Designing a minibinder for an HPt domain-containing protein

The target was an HPt domain-containing protein from Alphaproteobacteria.

Target sequence: MFDRPYFDNQRTAFGDEKIARFLSMFVHELSQRRAALDVAARCGRRQELADHAHAVASVAGSLGFMTLVTIGRRLEEEVAELPADELNDALGEFRQAITAATGVAVGLADEMADEMADGADAGRHASDT

Starting minibinder: MSLYDYMVIILHFQAVIEAKAAGLPPPGYLTPEEYEKYEELAEENEDEIEELMEAFDEMAAAA

This is the structural model for those sequences.
Amino acid sequence: MFDRPYFDNQRTAFGDEKIARFLSMFVHELSQRRAALDVAARCGRRQELADHAHAVASVAGSLGFMTLVTIGRRLEEEVAELPADELNDALGEFRQAITAATGVAVGLADEMADEMADGADAGRHASDT
Amino acid sequence: MSLYDYMVIILHFQAVIEAKAAGLPPPGYLTPEEYEKYEELAEENEDEIEELMEAFDEMAAAA
């Protein structure tokens, strides 16, 4: 669940240009953490998984990505003790949450870029996808 | 400190300032220690968040 009112409050506090920069940095970080999660999971490094989940959740909430906070915190708390099949399911859930948050963040950045473009008449028709 | 580290501090600090001003509970994504730290800083130095944002802007411009 993305908290749009919370995110919009951050836009008021920092301005759209700064928040767009923060979103771009967040998207980059999520990509790096996803790759690091895959490596740590293949290597059986459960503490590294916990550390990555912690780092993701810590920043996600500040931008309104509350589902990612919930899932990341649950993984962080449980990763040391979960049986292997349950760990794989939890990692799958977390990866899906990262993918969903990335999509939302990119969409927000695009929406804000259109608003900041000062109503420029692009004229380009894009399909509604 | 990296540009990302500055971003995280700035975002967390602003969230604490707003929660304290509104009388709301600590943001759920912060540890109690982080919340207390930023609460103290907000009471002691109103300009700290602006100083952090200036440092962020300087580092971002240099990148």
């Amino acid at each position: 669940m993305f908290d749009r009112p919370y995110f919009d409050n951050q836009r008021t506090a920092f301005g759209d240009e700064k928040i767009a920069r923060f979103l771009s940095m967040f998207v980059h970080e999520l990509s790096q953490r996803r790759a690091a999660l895959d490596v740590a999971a293949r290597c059986g490094r459960r503490q590294e998984l916990a550390d990555h989940a912690h780092a993701v959740a810590s920043v996600a909430g500040s931008l309104g990505f509350m589902t990612l906070v919930t899932i990341g915190r649950r993984l962080e708390e449980e990763v040391a003790e979960l049986p292997a099949d349950e760990l794989n399911d939890a990692l799958g859930e977390f990866r899906q949450a990262i993918t969903a948050a990335t999509g939302v963040a990119v969409g927000l950045a695009d929406e804000m870029a259109d608003e900041m473009a000062d109503g420029a008449d692009a004229g380009r028709h894009a399909s509604d996808t | 400190m990296s540009l990302y580290d500055y971003m995280v501090i700035i975002l967390h600090f602003q969230a604490v300032i707003e929660a304290k001003a509104a009388g709301l509970p600590p943001p759920g994504y912060l540890t109690p220690e982080e919340y207390e730290k930023y609460e103290e800083l907000a009471e002691e130095n109103e300009d700290e968040i602006e100083e952090l944002m200036e440092a962020f802007d300087e580092m971002a411009a240099a990148a």

All structures and binding outcomes here were computed rather than measured, so however plausible, they remain predictions.

The first design combined Y29F and L30V, and its predicted binding outcome, compared with the starting binder, was a gain. In the binder's loop, Y29 had hydrogen-bonded to target Y6. Phenylalanine gave up that bond and a contact with target V69 but still rested against target Y6, G61 and S62. V30 lost the leucine's faint touch on target R73, while binder H12 gained a hydrogen bond to target S58. The tyrosine hydroxyl seemed dispensable. This design became the template, the best design so far and the basis for further substitutions.

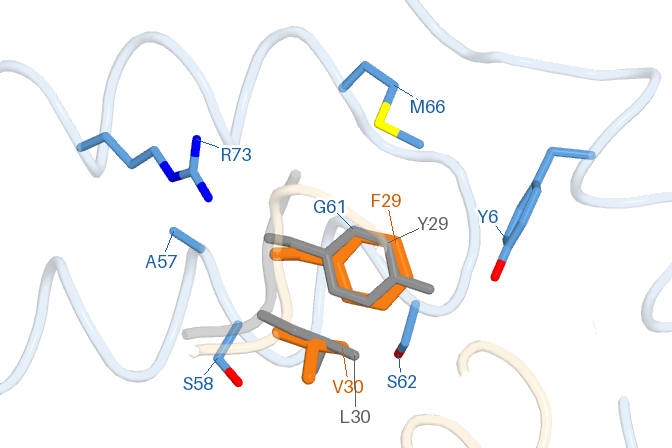
Y29F and L30V are shown near target Y6, G61, S62 and R73, with old side chains in gray, new ones in orange and target residues in blue. These views use one predicted model apiece and draw its polar contacts as dashes; the text goes by what most predictions agree on, which may be fewer bonds.

The H12M and Q14R design might well bind less tightly than the template, by prediction. In the binder's first helix, H12 had hydrogen-bonded to the backbone and side chain of target S58, which methionine only grazed. R14 lay against target A13 and F14 as glutamine had, so the lost bonds were the likelier cause. Neither substitution was kept.

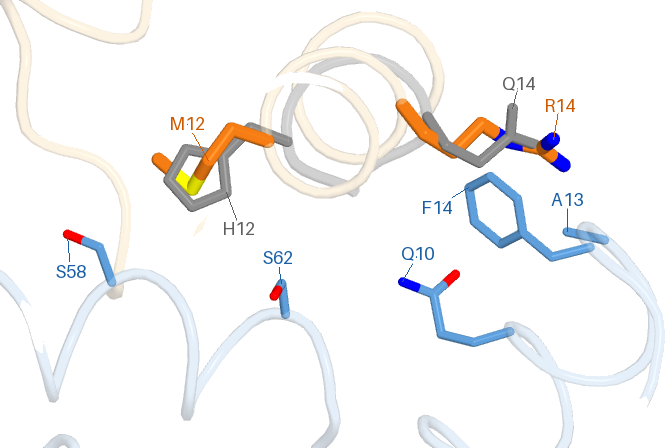
H12M and Q14R are shown with target A13, F14, S58 and S62.

The predicted affinity of the L3Y and A60P design, set against the template, came out far behind. L3, in the first helix, had sat against target M25, whereas the larger tyrosine only brushed target M25 and R21. P60 lost a marginal contact with target R21, and since proline cannot donate a backbone hydrogen bond, it may also have disturbed the third helix. Both were dropped.

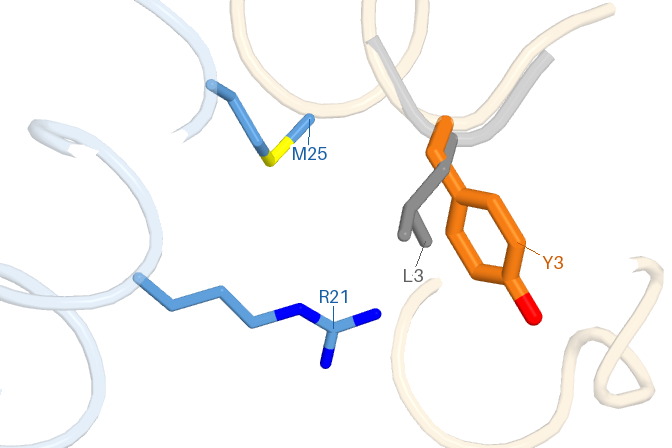
L3Y is shown beside target R21 and M25.

The modelled effect of Q14R and G28P on binding was positive. R14 again preserved the contacts with target A13 and F14. In the loop, P28 lightly touched target M66, V69 and R73, where glycine had reached only R73, and binder F29 gained contact with target S58. Proline may have stiffened the loop in a useful shape, though its share was not isolated. The pair entered the template.

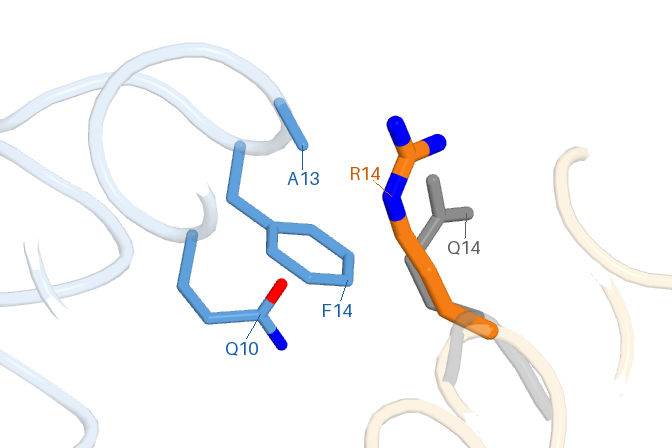
Q14R is shown with target Q10, A13 and F14.

Computed binding by the E54A and F56Y design trailed far behind that of the template. Both positions lay in the third helix, where E54 had made no lasting contact and F56 had nestled against target K18, F22 and M25. The variant could not be placed reliably on the target, so a poor fit for the added hydroxyl in that greasy patch was only a guess. The template stood.

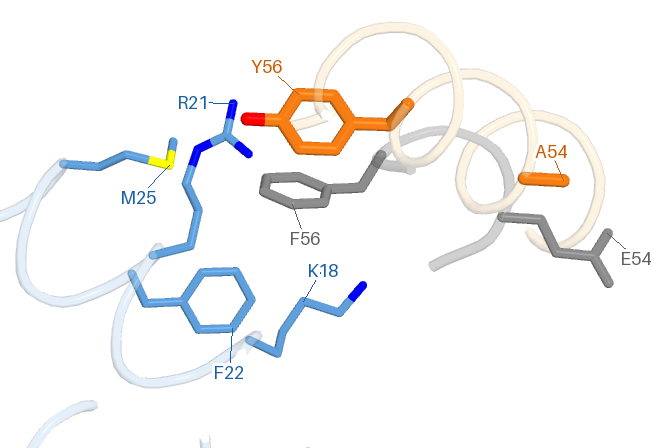
F56Y and E54A are laid onto the template's pose near target K18, R21, F22 and M25.

The R14N and F29Y design was expected to bind far less tightly than the template. The shorter N14 held on to target F14 but lost target A13. Y29 recovered its hydrogen bond to target Y6 while losing contact with target S58. The restored bond evidently did not make up for the other changes, and the design was set aside.

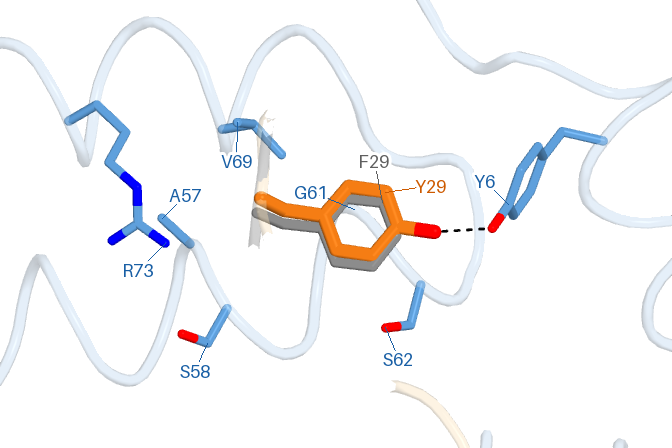
F29Y is shown among target Y6, S58, G61, S62 and R73.

For Y4Q with F56M, the predicted binding outcome against the template was a large loss. Y4, in the first helix, had leaned on target E29 and V59, and F56 on target K18, F22 and M25. No trustworthy placement emerged to reveal the new contacts, but trading both aromatic rings for flexible chains plausibly removed too much packing surface. Neither change was retained.

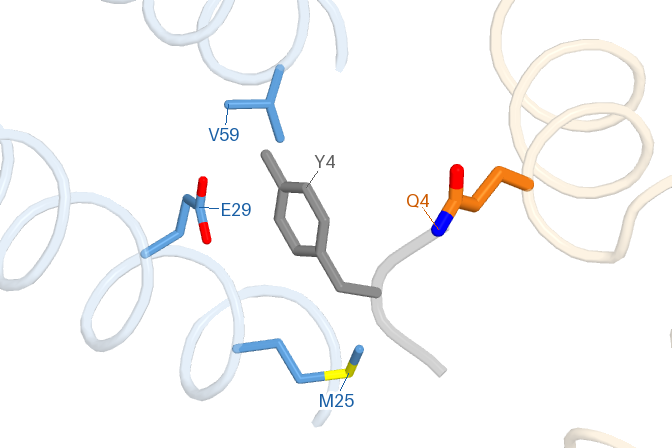
Y4Q is laid onto the template's pose beside target M25, E29 and V59.

Taken as a whole, the I10L and I49F design might well bind more tightly than the template, according to the prediction. L10, in the first helix, touched target F14 just as isoleucine had. In the third helix, I49 had made no stable contact, but the longer phenylalanine reached that same target residue. Enclosing its ring more fully in nonpolar side chains may explain the gain. Both substitutions were carried forward.

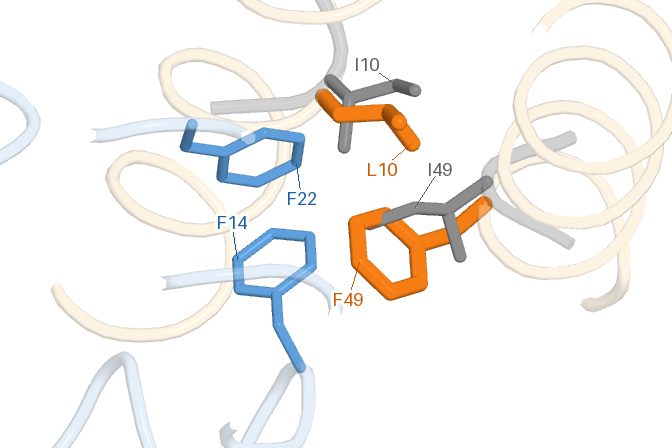
I10L and I49F are shown with target F14 and F22.

With M53E and A63Q, computed affinity came out ahead of the template's. M53, in the third helix, had contacted target F14 and K18. Glutamate let go of the former but stayed against the lysine and formed a salt bridge with it. Q63, at the binder's end, made only a new glancing contact with target R21, so the charge pairing was the likelier source of the gain. This design became the template.

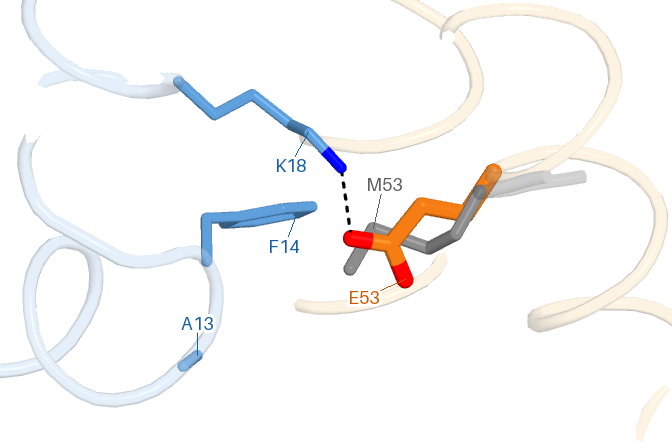
M53E is shown with target A13, F14 and K18.

The predicted effect of H12K and P28G on binding was negative. Lysine still hydrogen-bonded to target S58 but lacked histidine's bond to its backbone. G28 exchanged proline's light contacts for a backbone hydrogen bond to target R73, and binder F29 slipped off target S58. A poorer grip on that serine, a looser loop or both could have been responsible. The template was unchanged.

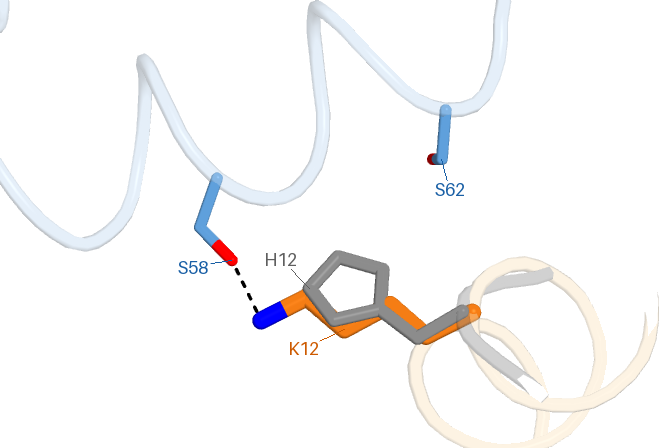
H12K is shown beside target S58 and S62.

Modelled binding by the Y4N and Q63Y design fell far short of the template's. The small N4 hydrogen-bonded to target E29 but lost the tyrosine's packing against target E29 and V59. Y63 lost a faint touch on target R21. Elsewhere, binder F56 picked up target R21 and binder F29 left target S58. A polar bond seemed a poor replacement for the ring at position 4, and the pair was discarded.

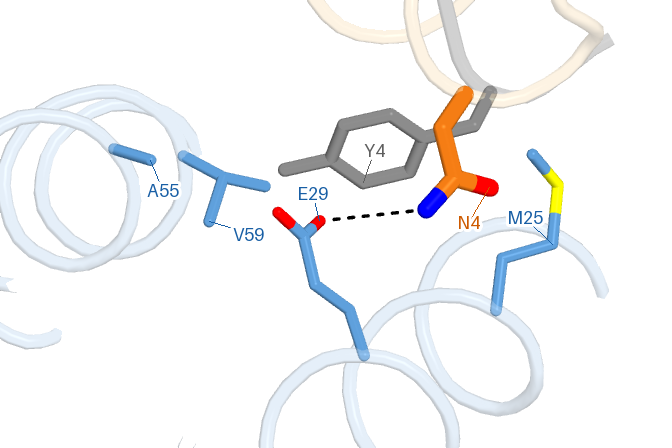
Y4N is shown with target M25, E29, A55 and V59.

The R14K and P28V design was expected to bind about as well as the template. K14 lay against target A13 and F14 as arginine had, and V28, like proline, skimmed target M66, V69 and R73. Lysine and arginine both have long aliphatic stems, which may be what mattered at position 14. The template kept R14 and P28.

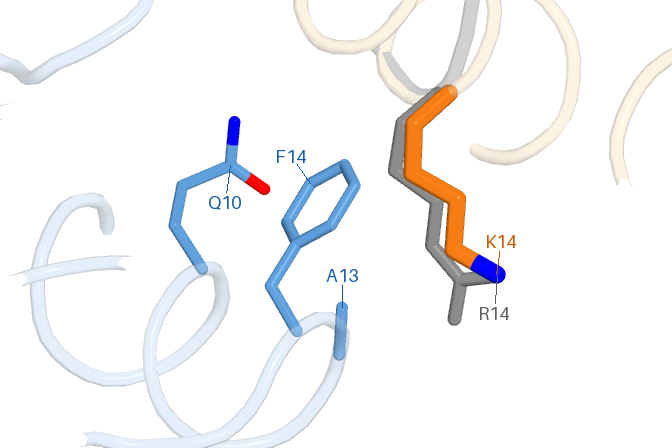
R14K is shown with target Q10, A13 and F14.

The computed binding outcome for L10F and H12F, relative to the template, was a large loss. L10 had rested on target F14, and H12 had bonded to target S58. The variant's position on the target was too uncertain to read contacts from. Phenylalanine cannot make histidine's hydrogen bonds and might have crowded position 10, but neither explanation could be confirmed. Both were left behind.

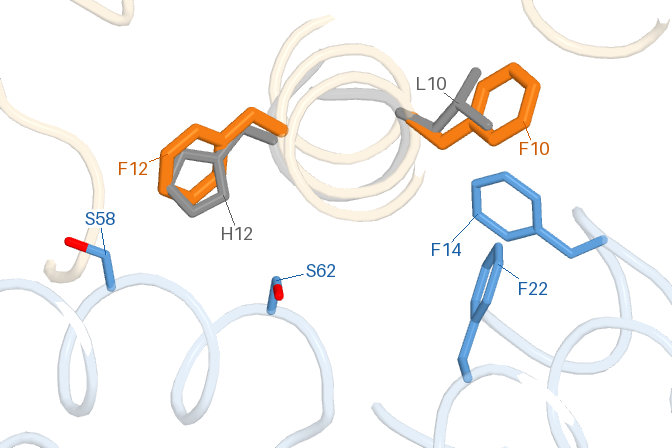
L10F and H12F are shown with target F14, F22, S58 and S62.

By prediction, the Y4F and L10N design might well bind less tightly than the template. F4 kept the contacts with target E29 and V59, and N10 still touched target F14. However, binder F49 lost its hold on that ring while binder E53 came into contact with it. More polar surroundings probably suited target F14 less well, although the missing hydroxyl at position 4 could also have mattered. The design was not kept.

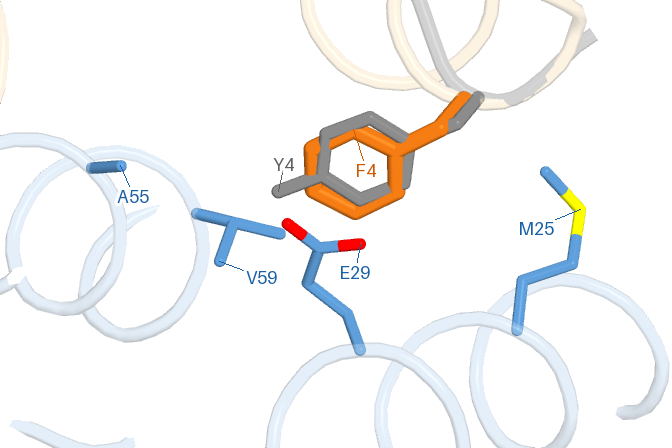
Y4F is shown with target M25, E29, A55 and V59.

The modelled affinity of the Y4K and E18S design came out far behind the template's. K4 made a salt bridge with target E29, but it lost the tyrosine's contact with target V59 and sat near the like charge of target R33. S18, in the first helix, lost a slight contact with target N9, and binder F29 left target S58. Repulsion and lost packing may have outweighed the salt bridge. The template stayed as it was.

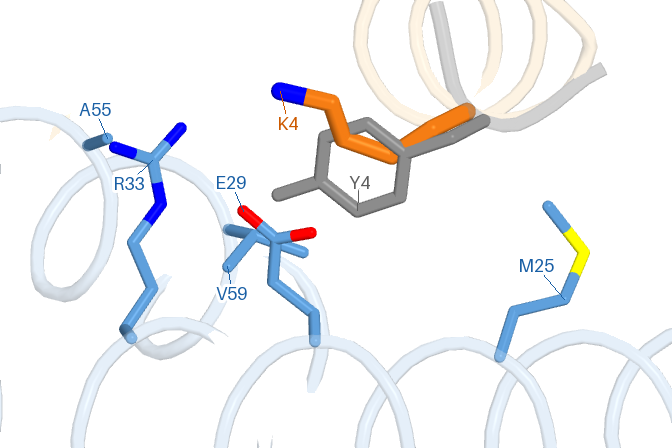
Y4K is shown near target E29, R33 and V59.

The predicted effect of L3F and F56I on binding was strongly negative. F3 reached target R21 and F22 in addition to M25, and binder Y4 also met that methionine. I56, however, kept only target K18, losing target F22 and M25. The added contacts from the first helix apparently could not replace those of the ring at position 56, and neither substitution was adopted.

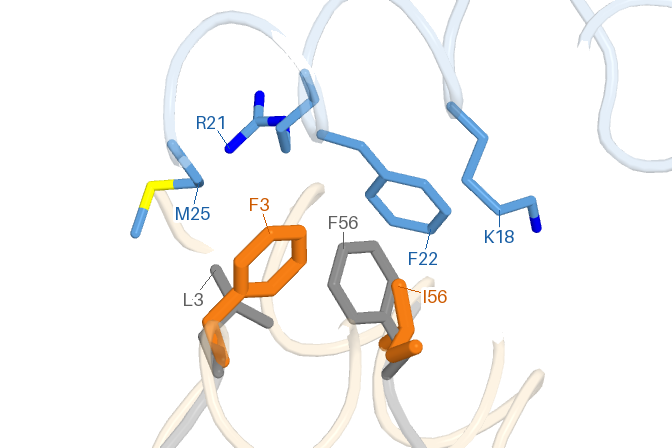
L3F and F56I are shown with target K18, R21, F22 and M25.

The best design overall was the one that added M53E and A63Q. It also carried I10L, Q14R, G28P, Y29F, L30V and I49F, and it was predicted to bind far better than the starting binder, with a confidently modelled interface.

Final sequence: MSLYDYMVILLHFRAVIEAKAAGLPPPPFVTPEEYEKYEELAEENEDEFEELEEAFDEMAAAQ

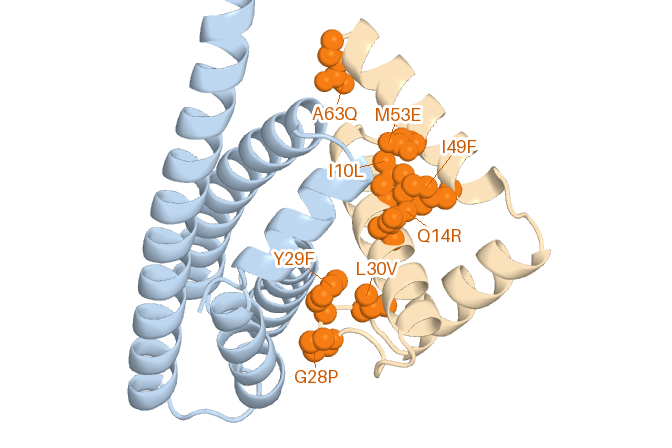
The final complex is shown with the target in pale blue, the binder in pale orange and the side chains that differ from the start as orange spheres.

Because substitutions came in pairs, lessons about single positions remained inferences. The predictions favored a nonpolar binder face, with L3, M7 and F56 against target M25 and with L10, L11 and F49 around target F14. Binder M7, V8 and L11 contacted the target in both the starting and final designs but were never varied. Around this core, the predictions favored tyrosine at position 4 against target E29 and V59, histidine at 12 to hydrogen-bond with target S58, and a long arginine or lysine at 14. They also favored a loop with proline or valine at 28 and phenylalanine at 29, lying over target G61 and S62, and glutamate at 53 joining binder D57 in pairing with target K18.

The changes to avoid, by these predictions, were polar or charged replacements for the ring at position 4, asparagine or phenylalanine at 10, aromatic residues at 3, proline in the third helix, and every replacement tried for H12 or F56. New hydrogen bonds or salt bridges did not rescue designs that gave up the packing of binder Y4.